Engineer: The target is a bacterial protein named Plasmid stabilization system, with this sequence: MTKILYSSQFEKSFRKIPENIAQLFNDKQSFFILNSFNPLLKTHKLKGKLKEYYSFSVNLEYRVIFKIVSKEKILFLDIGTHEIYKK

The starting binder is this nanobody, numbered sequentially along its chain: QGQLVESGGGLVQPGGSLRLSCADAGSSSSITWMGWYRQAPGKERELVARIYLGIRPYYADFVKGRFTISRDNAKSTLYLQMNSLKPEDTAMYYCAKGEITDDGERQVYWGQGTRVTVSA

The predicted pose of the binder on its target:
């Protein structure tokens, strides 16, 4: 089973998101732990300078950027709207 | 196992303060949120405050800055600091936690409750 770690940037962003998004993230995290590529998450590898990272959807607007640290450890790097890709 | 034990309730005058504690004796490391709910006689249980991942609090509108939720991760203890208490805050207060199991399922655990009475 997957252990999830949270970066400082993820925690900073997570404090700012709307409450309904925090609830949805909590629900989506349970799907993610069972299967990080569950079709409902729309998980995909990012391109360009973010090519070492993946993204999954919380809803139509919000997503989580993450990286695979090891076969059983995943680090959530950020959560937010499309703007998180601009960093 | 995943037993939540509340304490800190009692009788207090209007305007007074109480600090509720919730010890999580059987905690796994998969806790995603903890929270406080309350139930007054004849009413449905309602959310008071919730904290996600130990870092992001949420408060019901009726709290209006009077209560503060926090979690001491080292002690696996959830707190609710209740200030400026009003008679309408009289209720049984319950601690709750949400966990994600190794199978990826969400589970919610509840404590037995601690009574808060606010009256002159």
């Amino acid at each position: 089973m997957t252990k999830i770690l949270y970066s400082s940037q993820f925690e900073k962003s997570f404090r700012k998101i709307p409450e309904n998004i925090a609830q949805l993230f909590n629900d989506k995290q349970s799907f993610f732990i069972l299967n990080s590529f569950n079709p409902l998450l729309k998980t995909h590898k990012l391109k360009g300078k973010l090519k070492e990272y993946y993204s999954f959807s919380v809803n139509l607007e919000y997503r989580v950027i993450f990286k695979i640290v090891s076969k059983e450890k995943i680090l959530f790097l950020d959560i937010g709207t499309h703007e998180i890709y601009k960093k | 196992q995943g037993q939540l034990v509340e304490s800190g309730g009692g009788l207090v005058q209007p305007g007074g303060s109480l600090r509720l504690s919730c010890a999580d004796a059987g905690s796994s490391s998969s806790i995603t949120w903890m929270g406080w709910y309350r139930q007054a006689p004849g009413k449905e249980r309602e959310l008071v405050a919730r904290i996600y991942l130990g870092i992001r609090p949420y408060y019901a509108d009726f709290v209006k800055g009077r209560f503060t939720i926090s979690r001491d991760n080292a002690k696996s203890t959830l707190y609710l600091q209740m200030n400026s208490l009003k008679p309408e805050d009289t209720a049984m207060y319950y601690c709750a936690k949400g966990e994600i199991t190794d199978d990826g399922e969400r589970q919610v655990y509840w404590g037995q409750g601690t009574r808060v009475t606010v009256s002159a």

Analyst: Every structure here, and every verdict on whether binding rises, falls or holds, is computed rather than measured.

Engineer: Explain what changing the binder's tyrosine 52 to tryptophan and arginine 56 to lysine does to binding.

Analyst: It greatly enhances predicted binding, and this variant becomes the template, the design that further substitutions build on. Both positions lie in CDR2. Trp52 keeps tyrosine's contacts with target Phe14 and Ala22 and its hydrogen bond to Glu19, while also lying against Glu19, Gln23 and Asn26. Lys56 gives up arginine's salt bridge to target Glu19 and backbone bond to Phe14, but still bonds to the backbone of Arg15 and Ile17. Elsewhere, binder Arg50 gains a salt bridge to target Glu19, and binder Gly104 a backbone hydrogen bond to target Ser30. The broader ring plausibly covers the helix better, though neither substitution is isolated here.

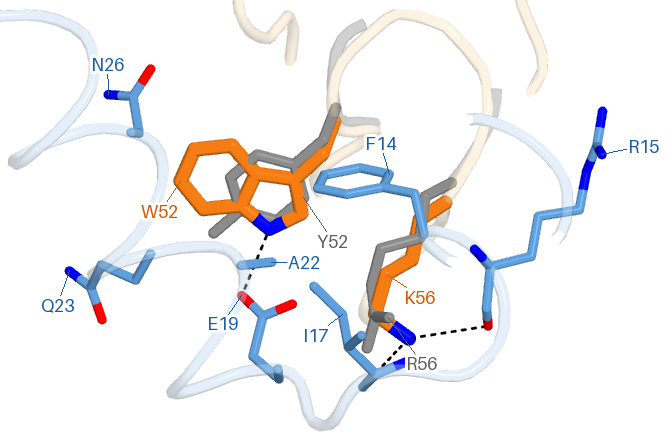
Tyrosine 52 to tryptophan and arginine 56 to lysine, old side chains gray and new ones orange, with target Phe14, Arg15, Ile17, Glu19, Ala22, Gln23 and Asn26 in blue. Dashes in these pictures mark polar contacts in a single prediction; the discussion ignores those that don't recur across predictions.

Engineer: True or false: the variant with isoleucine 100 to leucine and aspartate 102 to lysine would outperform the template.

Analyst: False, it is predicted to underperform. In CDR3, Leu100 meets target Gln29, Ser30 and Ile33 as isoleucine does, and position 102 stays against target Met1. These unchanged contacts don't explain the loss.

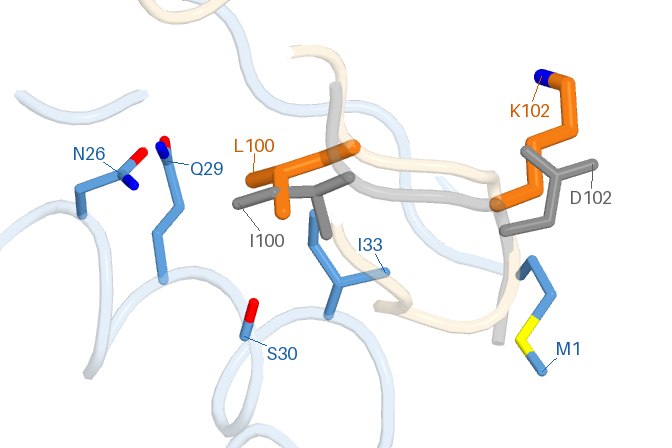
Isoleucine 100 to leucine and aspartate 102 to lysine, with target Met1, Gln29, Ser30 and Ile33.

Engineer: Can tryptophan 52 to leucine, with threonine 101 to valine, be regarded as beneficial?

Analyst: No, the prediction is strongly detrimental, with no reliable placement of the binder. Its Thr101 only grazes target Ile33, whereas its Trp52 is central, so losing the large ring is the likelier cause.

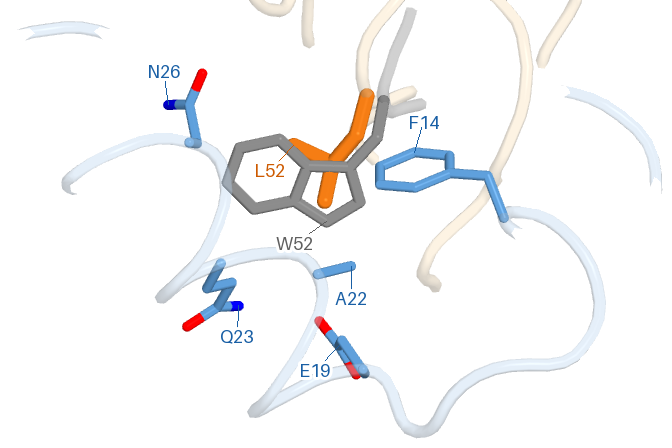
Tryptophan 52 to leucine, with target Phe14, Glu19, Ala22, Gln23 and Asn26.

Engineer: Describe the consequence of serine 28 to threonine with tryptophan 52 to tyrosine.

Analyst: Decline, and a large one as computed. Position 28 in CDR1 makes no lasting contact either way. Tyr52 reaches target Phe14, Ala22, Gln23 and Asn26 but loses Glu19, as does binder Arg50. Binder Lys56 now rests on target Glu19 instead of Ile17. An aromatic ring alone seems insufficient at 52.

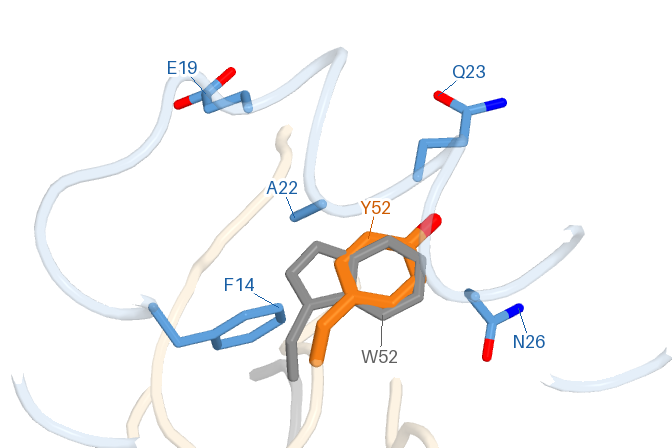
Tryptophan 52 to tyrosine, with target Phe14, Glu19, Ala22, Gln23 and Asn26.

Engineer: True or false: relative to the template, lysine 56 to tyrosine and glycine 104 to leucine would favor binding.

Analyst: False; they are expected to disfavor it heavily, and no dependable complex emerges. In the template, Lys56 bonds to the target's backbone and Gly104 to target Ser30. Bulky replacements could disrupt either close approach.

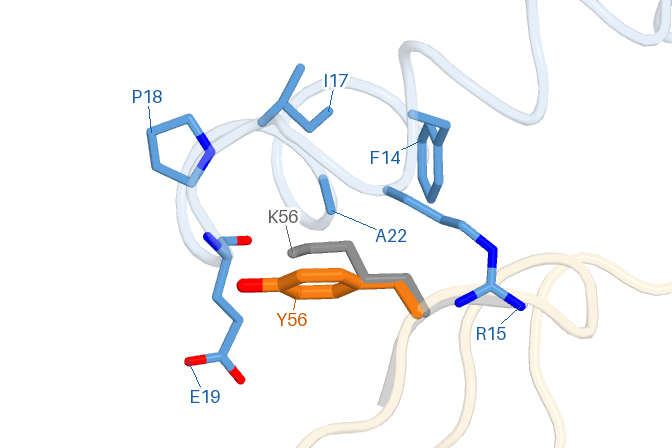
Lysine 56 to tyrosine, with target Phe14, Arg15, Ile17, Pro18, Glu19 and Ala22.

Engineer: Would tyrosine 58 to aspartate and arginine 106 to histidine strengthen the binder's grip?

Analyst: No, predicted binding stays roughly where it is, so the template stands. Asp58 still touches target Glu19 but brings a like charge beside it, and binder Arg50 and Trp52 lose their contacts with that glutamate. In CDR3, His106 keeps target Ser30 and trades the salt bridge to Asp27 for contact with Asn26. Those salt bridges may be dispensable, or the effects may offset each other.

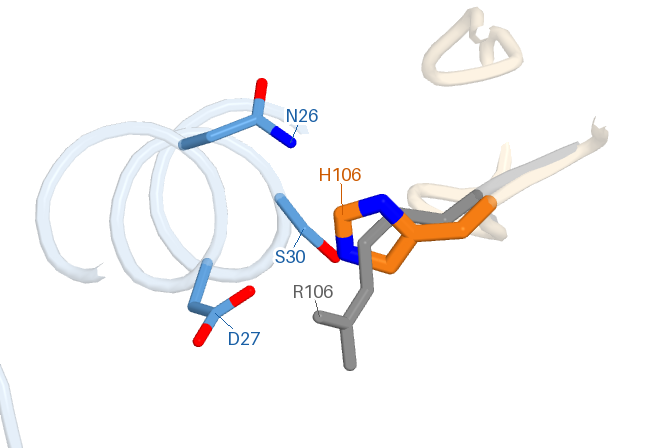
Arginine 106 to histidine, with target Asn26, Asp27 and Ser30.

Engineer: Explain what threonine 32 to histidine and lysine 56 to glycine do to binding.

Analyst: They severely impair modelled binding, leaving the binder's position uncertain. Thr32 in CDR1 hydrogen-bonds to target Asn26, where histidine may not fit, and glycine has no side chain to reach the target backbone as lysine does. Either could be responsible.

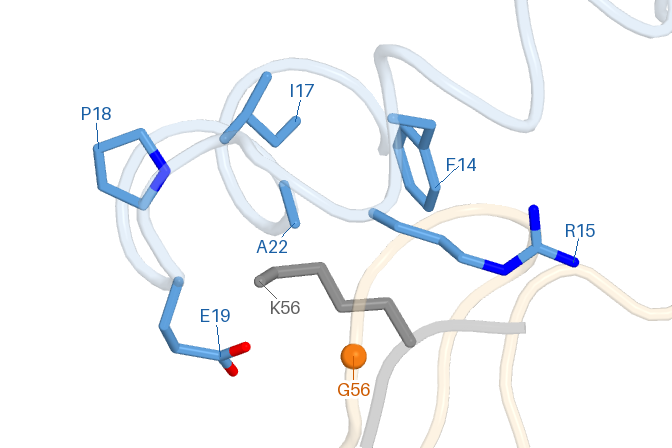
Lysine 56 to glycine, overlaid on the template's pose, with target Phe14, Arg15, Ile17 and Ala22.

Engineer: True or false: the variant with tryptophan 52 to aspartate and glycine 104 to isoleucine would outperform the template.

Analyst: False, it is predicted to fall far short, without a trustworthy bound arrangement. Aspartate would replace a broad ring with a negative charge near target Glu19, while isoleucine might crowd the backbone bond to target Ser30.

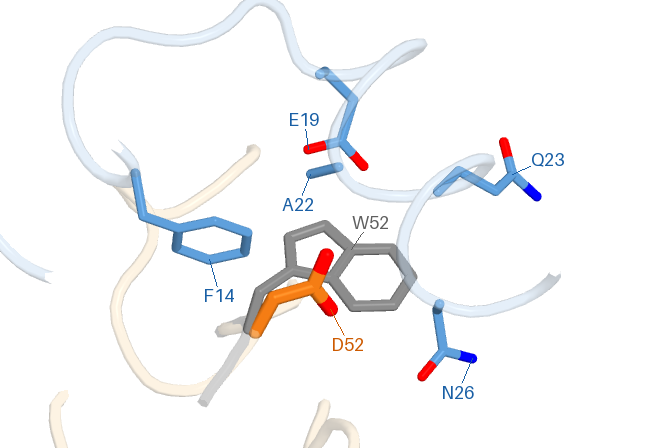
Tryptophan 52 to aspartate, overlaid on the template's pose, with target Phe14, Glu19, Ala22, Gln23 and Asn26.

Engineer: Can leucine 53 to phenylalanine, with lysine 56 to arginine, be considered beneficial?

Analyst: No, the pair is computed to be highly detrimental. Phe53 keeps leucine's contacts with target Tyr6 and Phe14 and adds Phe25, Asn26 and Gln29. Arg56 gains a salt bridge to target Glu19 but loses the backbone bond to Arg15. That lost bond or a strained fit of the ring might matter, but the contacts don't clearly explain the drop.

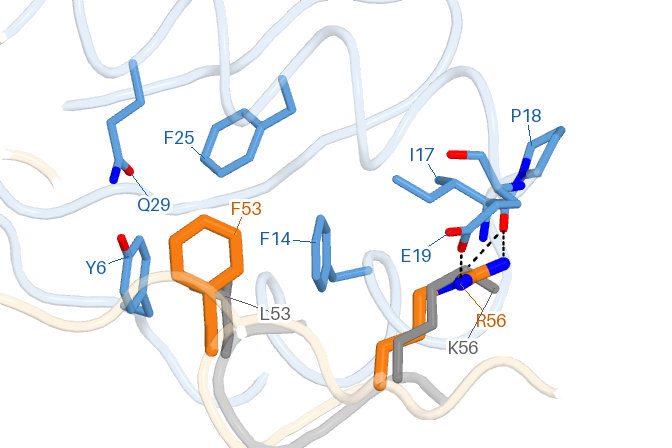
Leucine 53 to phenylalanine and lysine 56 to arginine, with target Tyr6, Phe14, Ile17, Glu19, Phe25 and Gln29.

Engineer: Give a verdict on the effect of tryptophan 52 to tyrosine with threonine 101 to isoleucine.

Analyst: Decline, predicted to be steep. Tyr52 leaves target Glu19 and hydrogen-bonds to Gln23, while Ile101 loses threonine's faint touch on target Ile33. Binder Thr32 loses its bond to target Asn26, and binder Lys56 its contact with target Ala22. Tyrosine has now fared badly alongside different partners, which suggests tryptophan itself matters.

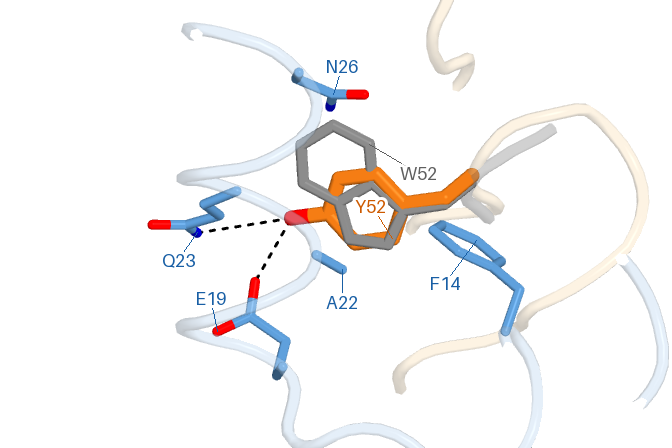
Tryptophan 52 to tyrosine, with target Phe14, Glu19, Ala22, Gln23 and Asn26.

Engineer: True or false: threonine 32 to valine and leucine 53 to phenylalanine would favor binding.

Analyst: False; they strongly disfavor it in the prediction. Val32 still touches target Asn26 but lacks the hydroxyl to bond with it. Phe53 adds target Phe25 to Tyr6 and Phe14, while binder Lys56 loses target Ala22. The missing bond may hurt, and both rounds with Phe53 are consistent with that ring being too bulky.

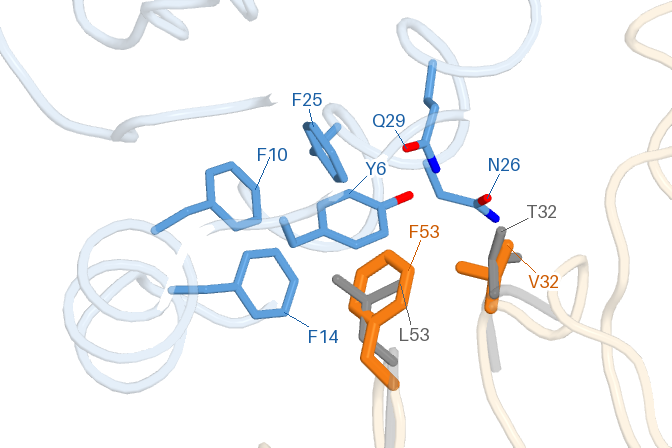
Threonine 32 to valine and leucine 53 to phenylalanine, with target Tyr6, Phe14, Phe25 and Asn26.

Engineer: Would isoleucine 55 to valine and aspartate 102 to serine strengthen the grip?

Analyst: Yes, they strengthen predicted binding, and both join the template. In CDR2, Ile55 leans on target Glu11 and Arg15, while the shorter valine meets only Arg15. Ser102 touches target Met1 as aspartate does. A smaller side chain or one less charge may ease the fit, but no new contact accounts for the gain, and neither substitution can take sole credit.

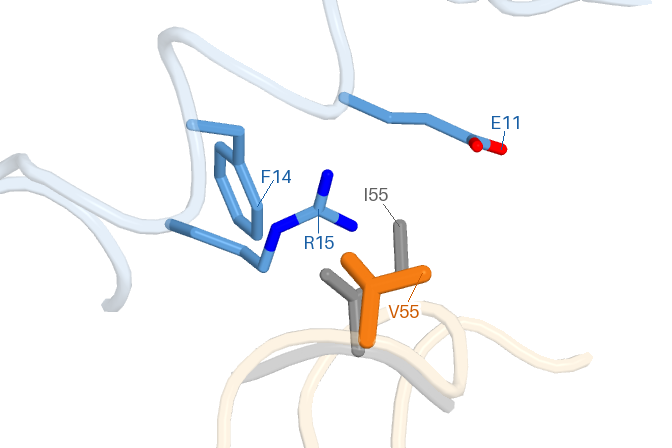
Isoleucine 55 to valine, with target Glu11, Phe14 and Arg15.

Engineer: Explain what threonine 101 to serine and glutamate 105 to isoleucine do to binding.

Analyst: They are expected to impair it greatly, and the binder finds no convincing position. Its Thr101 and Glu105 only brush target Ile33 and Ser30, respectively, so direct contacts explain little. They may instead support the shape of CDR3.

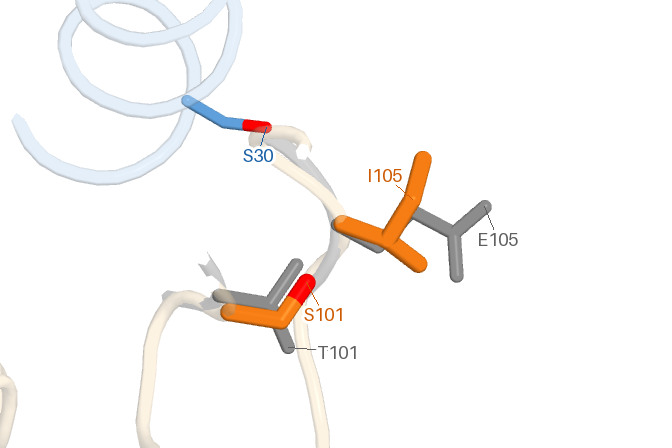
Threonine 101 to serine and glutamate 105 to isoleucine, overlaid on the template's pose, with target Ser30.

Engineer: True or false: the variant with serine 29 to aspartate and aspartate 103 to serine would outperform the template.

Analyst: False, the two are predicted to tie, and the template is kept. In CDR1, Asp29 turns a glancing contact with target Lys3 into a salt bridge. Ser103 skims target Ile33 as well as the Leu34 that aspartate grazes. The new charge pair may only repay the cost of shedding water.

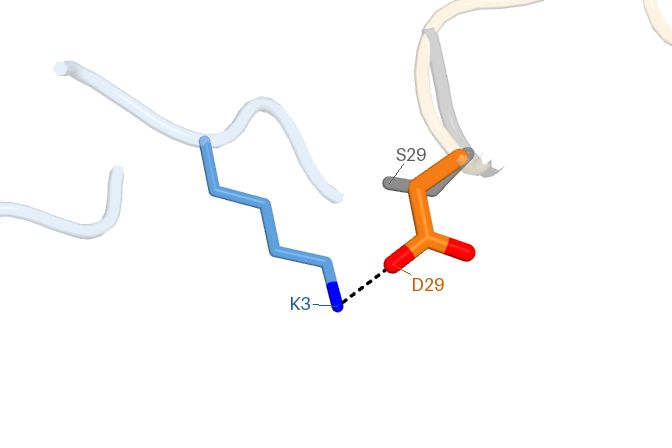
Serine 29 to aspartate, with target Lys3.

Engineer: Can tryptophan 52 to threonine, with glycine 104 to serine, be regarded as beneficial?

Analyst: No, the modelled effect is very detrimental, and the complex is left unresolved. Threonine is probably too small to span target Phe14 and the helix from Glu19 to Asn26, and serine may disturb the binder's backbone near target Ser30.

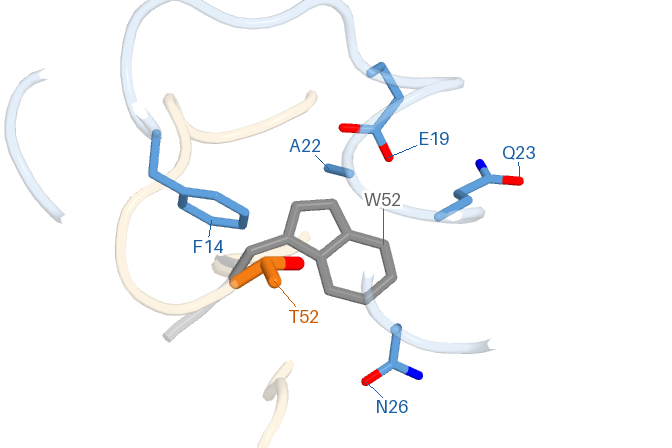
Tryptophan 52 to threonine, overlaid on the template's pose, with target Phe14, Glu19, Ala22, Gln23 and Asn26.

Engineer: Describe the consequence of arginine 50 to proline with serine 102 to valine.

Analyst: Decline, a large one by prediction, with no credible binding geometry. Proline removes the salt bridge to target Glu19, and valine replaces the serine against target Met1. Since an earlier round loses that bridge and still ties, proline distorting the start of CDR2 is a plausible cause, though valine may contribute.

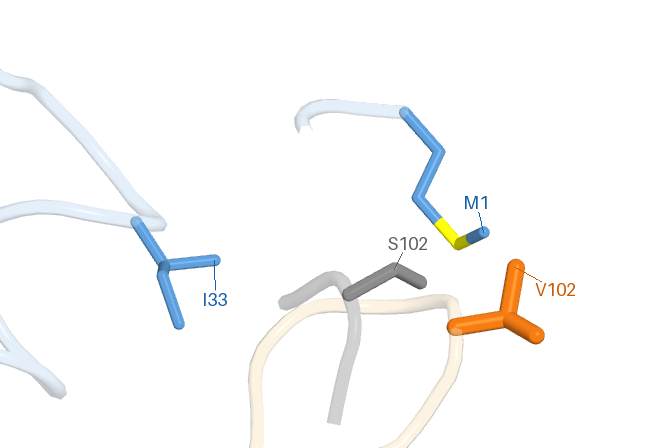
Serine 102 to valine, overlaid on the template's pose, with target Met1 and Ile33.

Engineer: Which design comes out best?

Analyst: The one carrying Trp52, Val55, Lys56 and Ser102. It is predicted to bind far better than the start, with moderate confidence in its interface: QGQLVESGGGLVQPGGSLRLSCADAGSSSSITWMGWYRQAPGKERELVARIWLGVKPYYADFVKGRFTISRDNAKSTLYLQMNSLKPEDTAMYYCAKGEITSDGERQVYWGQGTRVTVSA

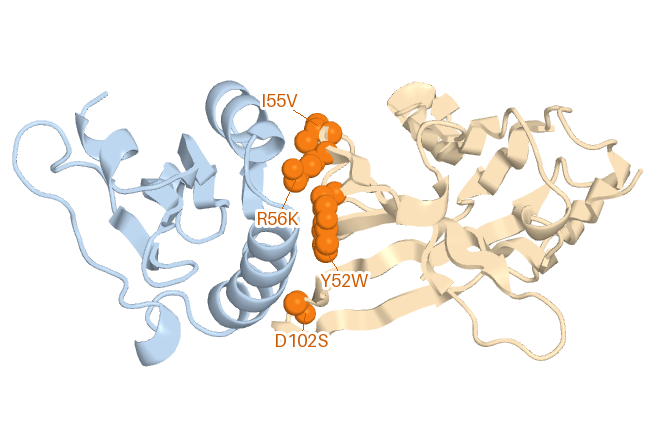
The whole final complex, target pale blue and binder pale orange, with side chains that differ from the start as orange spheres.

Engineer: What does this target want from a binder?

Analyst: The predictions favor tryptophan at binder position 52, spread over target Phe14 and the helix from Glu19 to Asn26. Around it, they favor leucine at 53 against target Tyr6 and Phe14, a compact valine at 55 on target Arg15, lysine at 56 bonding to the target backbone, and threonine's hydroxyl at 32 for target Asn26. In CDR3, they favor isoleucine at 100 on target Gln29, Ser30 and Ile33, serine at 102 by target Met1, and glycine at 104 next to target Ser30. Salt bridges from binder Arg50 and Arg106 appear less decisive, and adding one at 29 brings no evident gain.

They argue against smaller residues at 52, phenylalanine at 53, proline at 50, replacing Lys56 or Gly104, and assuming that lightly contacting CDR3 residues are free to change. Because the substitutions come in pairs, each preference is an inference, with Trp52 the best supported.